A nanobody against a NirD/YgiW/YdeI family stress tolerance protein

Our target was a stress tolerance protein of the NirD/YgiW/YdeI family, from Pseudomonadota.

Here is the target sequence: MKQILAGAALTLIASGAIAAEPAGGFRGPDSLRLVTVAEAGQLGDDTAVKLQGHIVKALGDEKYEFRDETGTITVEIEREKWNGVEATPDTLVEIQGEIDKDWYRSGVEVEVDGVRLVQ

And here is the starting nanobody: QVQLVESGGGLVQAGGSLRLSCAASGFTISDATPHWYRQAPGKEREWVAAITAKEGTTHYADSVKGRFTISRDNAKNTVYLQMNSLKPEDTAVYYCNVKYFLSRTDIDDYWGQGTQVTVSS

This is the structural model for those sequences.
Amino acid sequence: MKQILAGAALTLIASGAIAAEPAGGFRGPDSLRLVTVAEAGQLGDDTAVKLQGHIVKALGDEKYEFRDETGTITVEIEREKWNGVEATPDTLVEIQGEIDKDWYRSGVEVEVDGVRLVQ
Amino acid sequence: QVQLVESGGGLVQAGGSLRLSCAASGFTISDATPHWYRQAPGKEREWVAAITAKEGTTHYADSVKGRFTISRDNAKNTVYLQMNSLKPEDTAVYYCNVKYFLSRTDIDDYWGQGTQVTVSS
């Protein structure tokens, strides 16, 4: 009766990506706005969001290219924020974080607070 | 060779309507994600609308929701922007942009030449 479906992504923990323990507080459904990459580009600085898509390329300095059906956006994911997730360009993930805009940089980035697999 | 050609711009009174067209050649529009952008003089280019490949899910900037409709006609390899209830602040050059997903890691990004929309008060 043991069925092992394609949950292999949950059994793989990158040796260099040590998940930080959550601080406590509420765990459960949230009301974060789920947006596309295109929609994220029009949002104000510090807006809390979720996006679903793929992390397709490492850019260095803990930055990655994130992609969905509408385009690409740069995301910053500190080692601890990966939550033990290992992702390839084919892995569908959900990221949550805040819109990051700065006067000295064109374009919008997302500062990621957490990554999880979408099943 | 990929080409995107916008048309349908012009001068219109506030409250009026225009329909922009973006005719694509060199690729199949239903395999790509078209966008419309606009740029007013002295301002940064801003995103307006998108329609996704295959299922055709539409997305809009907050400033145009309820007034603008993006659509496509796959038989004509053309994407449209229907602009209703136009305001002077909609005055801009409108650009067709198409994101073509070659693979999960590669995306091409194509732009048209733009078409001027001028809304008089």

Residues are numbered sequentially along each chain, without an antibody numbering scheme. All structures and outcomes here were computed, and none was measured.

The site on the target included a stretch from Arg67 to Thr72, where an acidic loop joined two strands. Nearby lay His54, Val56, Pro89 and Asp90, and another patch comprised Arg33, Thr36 and the helical residues Ala38, Glu39 and Gln42. The nanobody met the acidic loop with all three of its binding loops, the CDRs. Its CDR3 also reached the Pro89 region, while its framework residue Trp47 lay against the helix.

In each round, a script made one or two replacements in the working design, meaning the best so far, and the variant was compared with it.

Round 1. The T52K+F101I variant, set against the starting design, was predicted to be a much weaker binder. The nanobody's Thr52, in CDR2, had rested against the target's Glu69, and its Phe101, in CDR3, against Arg67 and Glu69. Lysine might seem a natural partner for glutamate, but it is much longer than threonine, and isoleucine lacks a flat ring. The variant could not be placed reliably, and either replacement could have been responsible.

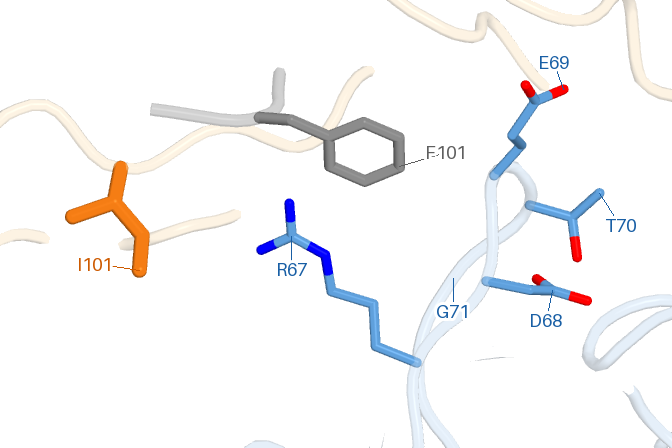
F101I is overlaid on the earlier design's pose near the target's Arg67 and Glu69, with the old side chain gray, the new one orange and target residues blue. Throughout, dashed lines are the polar contacts of just the one model drawn; some don't hold up in repeat predictions, and the text doesn't count them.

Round 2. The thing to know about H35K+D106E is that it greatly weakened the predicted interaction. The nanobody's His35, in CDR1, had touched the target's Thr70 and hydrogen-bonded to its backbone, while Asp106, in CDR3, only grazed the target's Arg67. No dependable pose emerged. A flexible lysine may not reproduce the geometry of a histidine ring, although this pair did not isolate that effect.

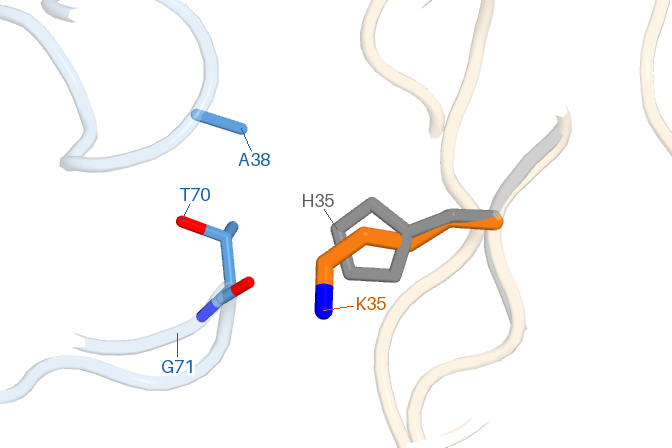
H35K is overlaid on the earlier pose, beside the target's Ala38, Thr70 and Gly71.

Round 3. The change was K99R+F101L, and the modelled hold on the target became far looser. In CDR3, Lys99 had lain against the target's Gly71, and Phe101 against Arg67 and Glu69. Arginine kept the charge with a broader tip, and leucine stayed hydrophobic without a ring. Conservative as both looked, the complex no longer took a well-defined form.

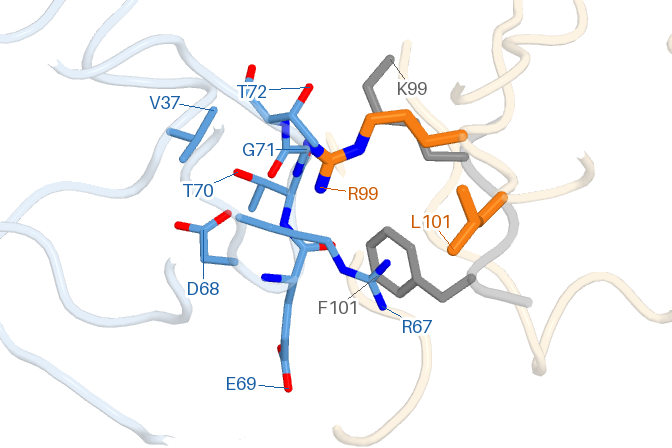
K99R and F101L are overlaid on the earlier pose, along the target's Arg67 to Thr72.

Round 4. For predicted binding, T52P+F101M was very harmful. Both nanobody positions had touched the target's Glu69, and Phe101 had also met Arg67. Proline restricts the backbone, and methionine offers a flexible chain in place of a rigid surface. Either might have unsettled the fit, and the new contacts could not be established.

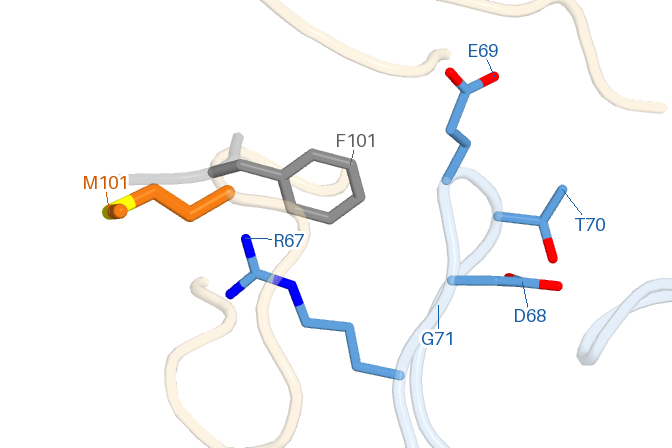
F101M is overlaid on the earlier pose, near the target's Arg67 and Glu69.

Round 5. With T33R+S103T, we had a much weaker predicted binder than the working design. The nanobody's Thr33, in CDR1, had hydrogen-bonded to the backbone of the target's Glu69, and Ser103, in CDR3, had used its own backbone to bond to the target's Arg67. The variant's position was uncertain. A long arginine may have overshot a short-range bond, or threonine's extra methyl may have disturbed CDR3.

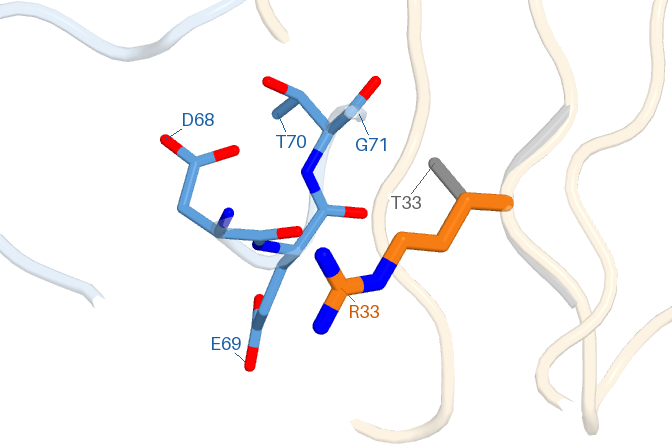
T33R is overlaid on the earlier pose, beside the target's Asp68 to Gly71.

Round 6. F101L, on its own, sharply weakened the computed interaction. The nanobody's phenylalanine had lain against the target's Arg67 and Glu69, and with leucine there was no trustworthy pose. So this replacement was enough to produce a loss like that of round 3. Hydrophobicity alone apparently did not suffice, perhaps because those long target side chains suited a broad, flat partner.

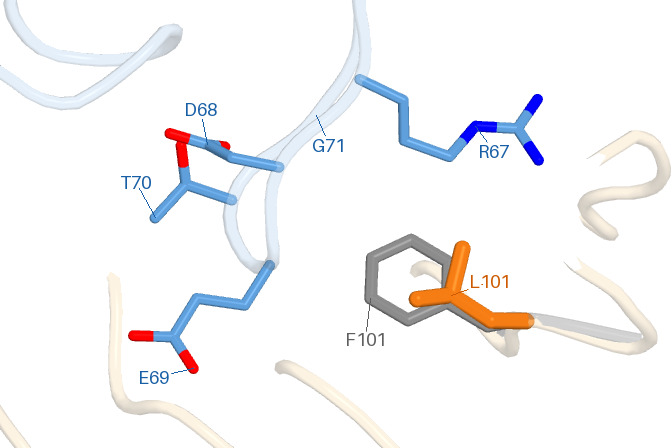
F101L is shown near the target's Arg67 and Glu69.

Round 7. Next came T105K+D106E, and the predicted grip was much looser. In CDR3, Thr105 had sat against the target's Pro89, and Asp106 at the fringe of its Arg67. A long, charged lysine may be a poor substitute for a compact side chain beside proline. But the variant had no clear placement, and we could not separate the two replacements.

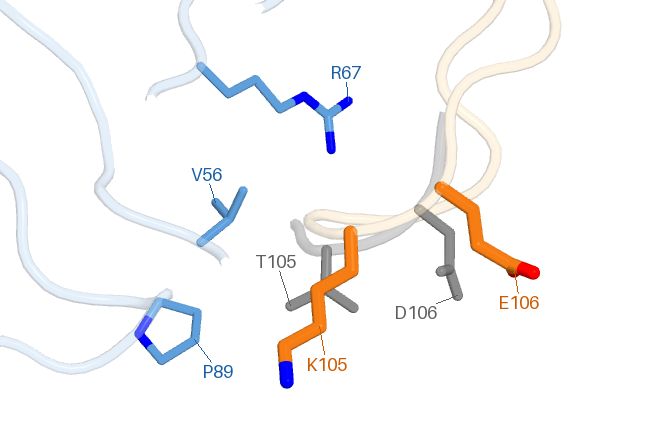
T105K and D106E are shown with the target's Val56, Arg67 and Pro89.

Round 8. F101S did great harm to predicted binding. Serine is small and polar, with little of the surface that the nanobody's Phe101 had presented to the target's Arg67 and Glu69. The modelling could not settle on a complex, which again suggested that the ring mattered.

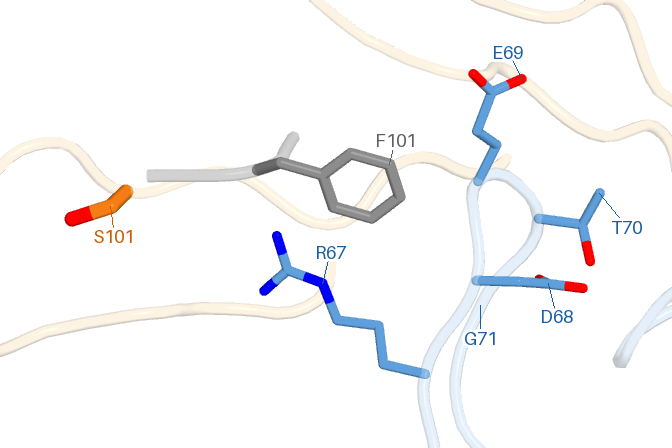
F101S is overlaid on the earlier pose, near the target's Arg67 and Glu69.

Round 9. The D31E+D106E variant was predicted to bind more strongly than the working design. Each replacement lengthened an acidic side chain by one carbon. The nanobody's position 31, in CDR1, had no consistent contact before or after, and position 106 still only brushed the target's Arg67, so the contacts did not explain the gain. D106E was evidently tolerable here, which pointed suspicion toward its partners in rounds 2 and 7. We carried both replacements forward.

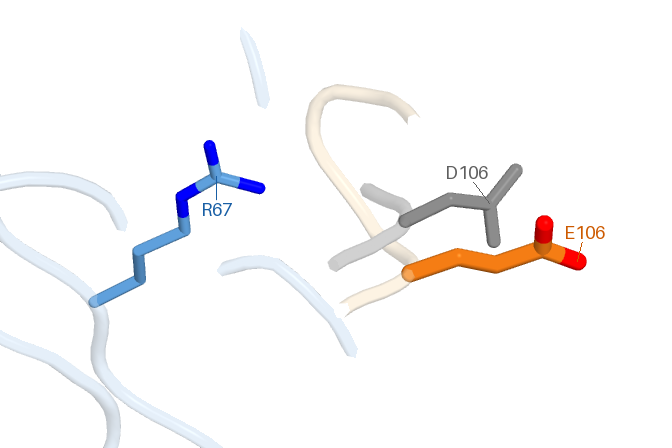
D106E is shown beside the target's Arg67.

Round 10. What R104P did was weaken the predicted interaction. In the working design, Arg104 of CDR3 had formed a salt bridge with the target's Asp90, hydrogen-bonded to His54 and the Pro89 backbone, and leaned on Val56, Pro89 and Asp90. Proline kept only the bond from its own backbone to the target's Arg67. Elsewhere, the nanobody's Trp47 gained a backbone hydrogen bond to the target's Gln42, and its Ile107 left the target's Thr72. Losing arginine's reach and charge was the likely cost.

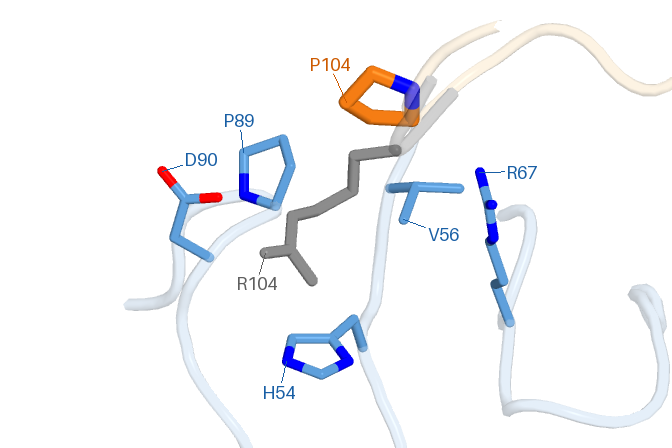
R104P is shown with the target's His54, Val56, Arg67, Pro89 and Asp90.

Round 11. The change was T52D+R104Y, and its effect was a far looser modelled hold. Aspartate put a negative charge where the nanobody's Thr52 had touched the target's Glu69, inviting repulsion. Tyrosine could not supply the salt bridge that the nanobody's Arg104 had made with the target's Asp90. Both were plausible causes, but there was no reliable structure in which to check them.

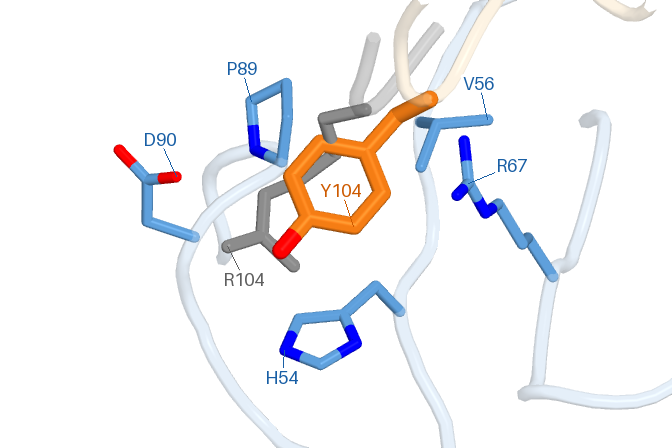
R104Y is overlaid on the earlier pose, near the target's His54, Pro89 and Asp90.

Round 12. For predicted binding, T33S+T52R was strongly detrimental. The nanobody's Thr33 had bonded to the backbone of the target's Glu69, and Thr52 had rested against that same residue. Serine kept a hydroxyl, while arginine added length and positive charge, and the pose became indeterminate. Neither charge had helped at position 52, although it had always been changed alongside something else.

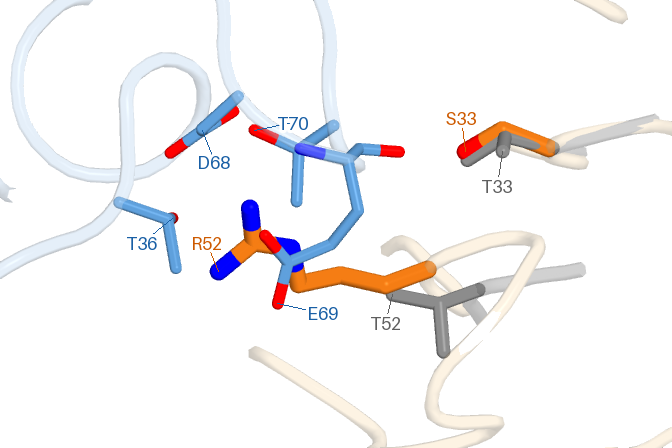
T33S and T52R are overlaid on the earlier pose, near the target's Thr36 and Glu69.

Round 13. The F101Q variant, compared with the working design, was a far weaker binder in the prediction. Glutamine could in principle hydrogen-bond to the target's Arg67 or Glu69, where the nanobody's phenylalanine had lain, yet no convincing complex formed. A flexible polar side chain seemed no substitute for the ring.

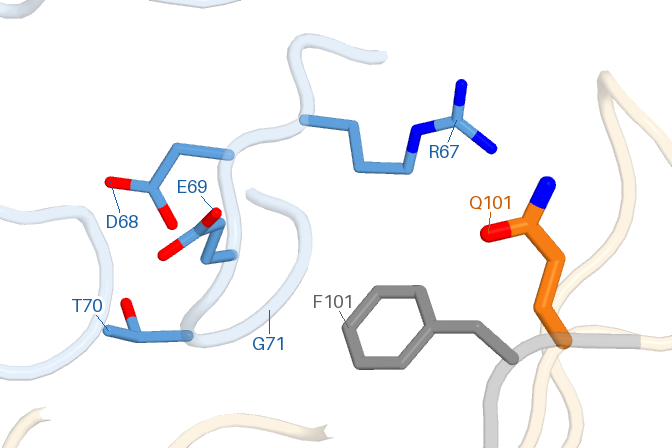
F101Q is shown near the target's Arg67 and Glu69.

Round 14. K99R+F101L, now made in the design containing Glu31 and Glu106, greatly weakened the computed interaction. The nanobody's Lys99 had still touched the target's Gly71, and Phe101 its Arg67 and Glu69, but the variant again lacked a dependable placement. Since F101L had been so costly alone, we learned little about arginine at position 99.

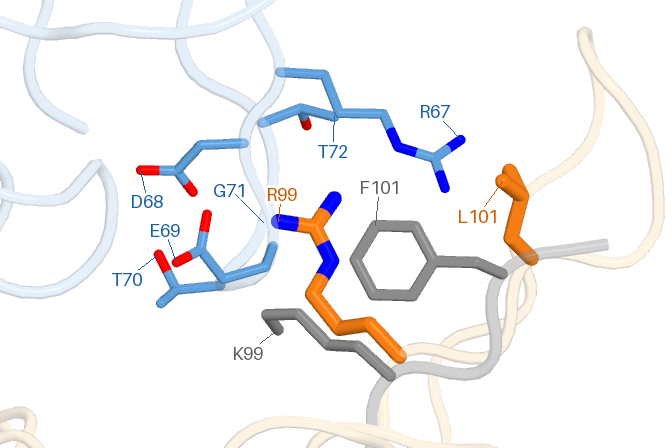
K99R and F101L are overlaid on the earlier pose, along the target's Arg67 to Thr72.

Round 15. The change was P34S, and the predicted hold became tighter. Neither proline nor serine at this CDR1 position made lasting contact with the target, and the nanobody's Ile107 lost its contact with the target's Thr72, so the contacts offered no explanation. Position 34 lay between the nanobody's Thr33 and His35, and a freer backbone may have helped those neighbors meet the target. Ser34 joined the working design.

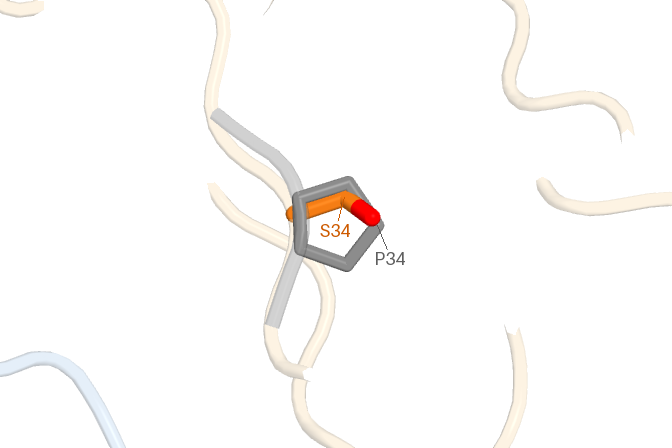
P34S is shown with no target residue close enough to be drawn.

Round 16. R104T+E106N was very damaging to predicted binding. The nanobody's Arg104 had touched the target's His54, Val56 and Pro89 and made a salt bridge with Asp90. Threonine retained only the backbone bond to the target's Arg67, which the nanobody's Asn106 merely grazed, as Glu106 had. The visible losses were at position 104, echoing round 10, but removing the charge at 106 may also have contributed.

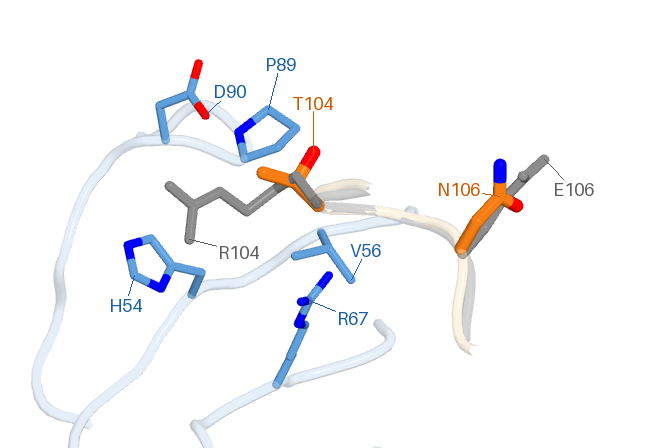
R104T and E106N are shown with the target's His54, Val56, Arg67, Pro89 and Asp90.

Round 17. With H35Y+F101M, the nanobody was predicted to be a much weaker binder than the working design. A larger tyrosine replaced the histidine that had bonded to the backbone of the target's Thr70, and methionine replaced the ring lying against the target's Arg67 and Glu69. The pose was unresolved, so crowding at 35, the missing ring at 101, or both remained possible causes.

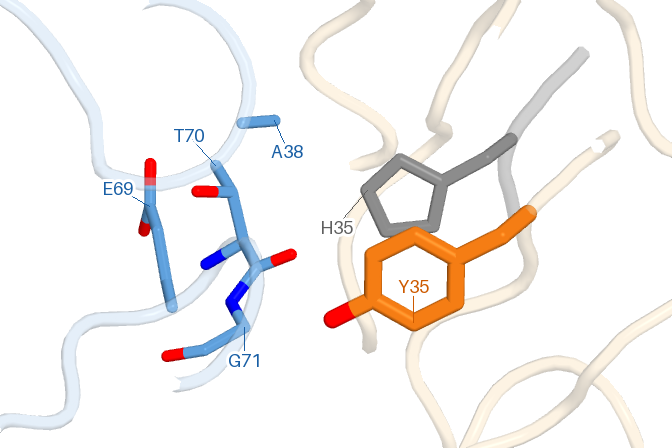
H35Y is shown near the target's Ala38, Glu69, Thr70 and Gly71.

Round 18. The thing to know about F101Y is that it weakened the predicted interaction, though less severely than the other lone replacements at this position. Tyrosine kept the contacts with the target's Arg67 and Glu69 and added hydrogen bonds to the backbone of Asp68 and Gly71. The nanobody's Thr105 also regained contact with the target's Pro89. So extra contacts did not guarantee improvement. The ring probably preserved the pose, while the hydroxyl may have cost more to accommodate than its bonds repaid.

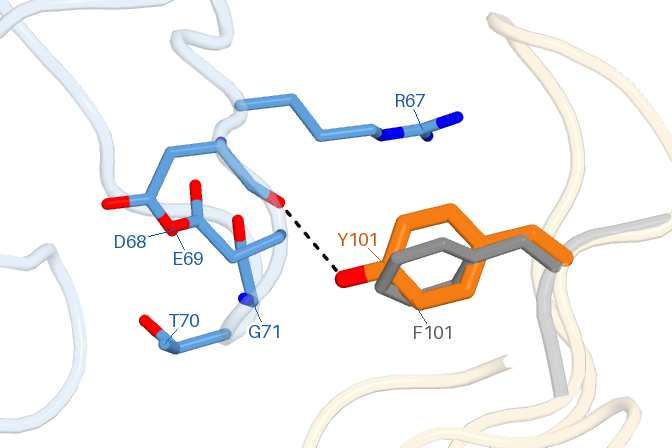
F101Y is shown beside the target's Arg67, Asp68, Glu69 and Gly71.

Round 19. The change was I29V+L102P, and the modelled hold grew tighter. Neither position 29, in CDR1, nor position 102, in CDR3, consistently touched the target before or after. Nearby in CDR3, however, Thr105 came against the target's Pro89, the Glu106 backbone gained a hydrogen bond to the target's Arg67, and Ile107 lost contact with that arginine. Proline may have steadied a useful loop shape, but its contribution was not separated from valine's. We kept both.

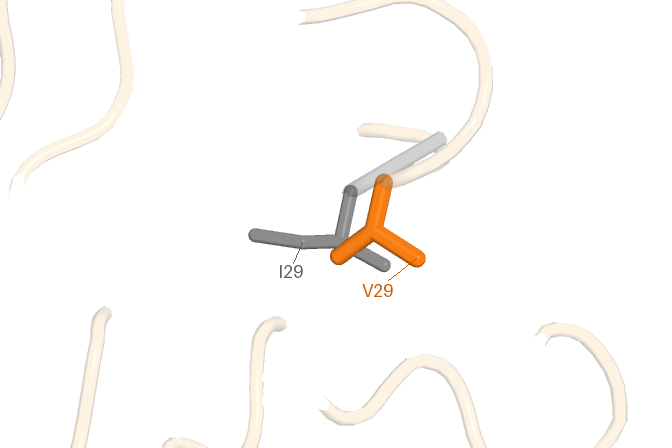
I29V is shown with no target residue close enough to be drawn.

That gave the best design overall, carrying I29V+D31E+P34S+L102P+D106E. It was predicted to bind far better than the start, with moderate confidence in the modelled interface.

Here is its sequence: QVQLVESGGGLVQAGGSLRLSCAASGFTVSEATSHWYRQAPGKEREWVAAITAKEGTTHYADSVKGRFTISRDNAKNTVYLQMNSLKPEDTAVYYCNVKYFPSRTEIDDYWGQGTQVTVSS

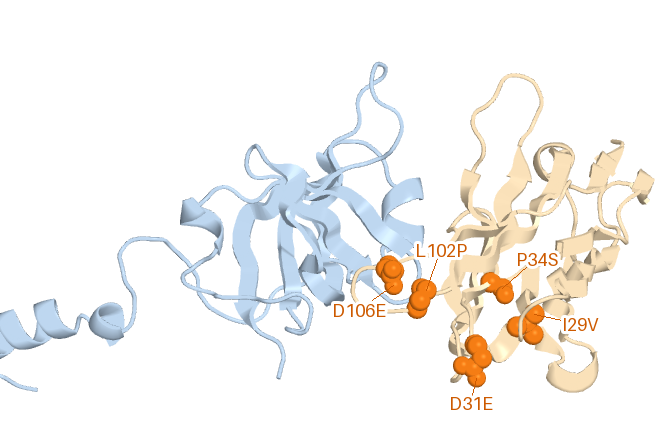
The final complex is shown with the target pale blue, the binder pale orange and the side chains that differ from the start as orange spheres.

So what did this target want from a binder? Above all, the predictions favored phenylalanine at nanobody position 101, against the target's Arg67 and Glu69, and a long, positively charged arginine at 104, reaching His54, Val56, Pro89 and Asp90. They argued against leucine, serine or glutamine at 101, less strongly against tyrosine, and against giving up the arginine side chain at 104.

They also favored retaining the nanobody's compact hydrogen-bonding residues Thr33 and His35 against the backbone of the target's Glu69 and Thr70, along with Thr52, Lys99, Ser103 and Thr105, although these were only changed in pairs. Adding positive charge near the acidic loop never paid off in those pairs. The nanobody's Trp47 against the helix, His59 against the target's Thr36, and Asp62 in a salt bridge with the target's Arg33 completed the final interface, but went untested.

The predicted gains all came from positions that had made little or no contact. The predictions therefore favored preserving the side chains that met the target and adjusting the CDR1 and CDR3 residues around them.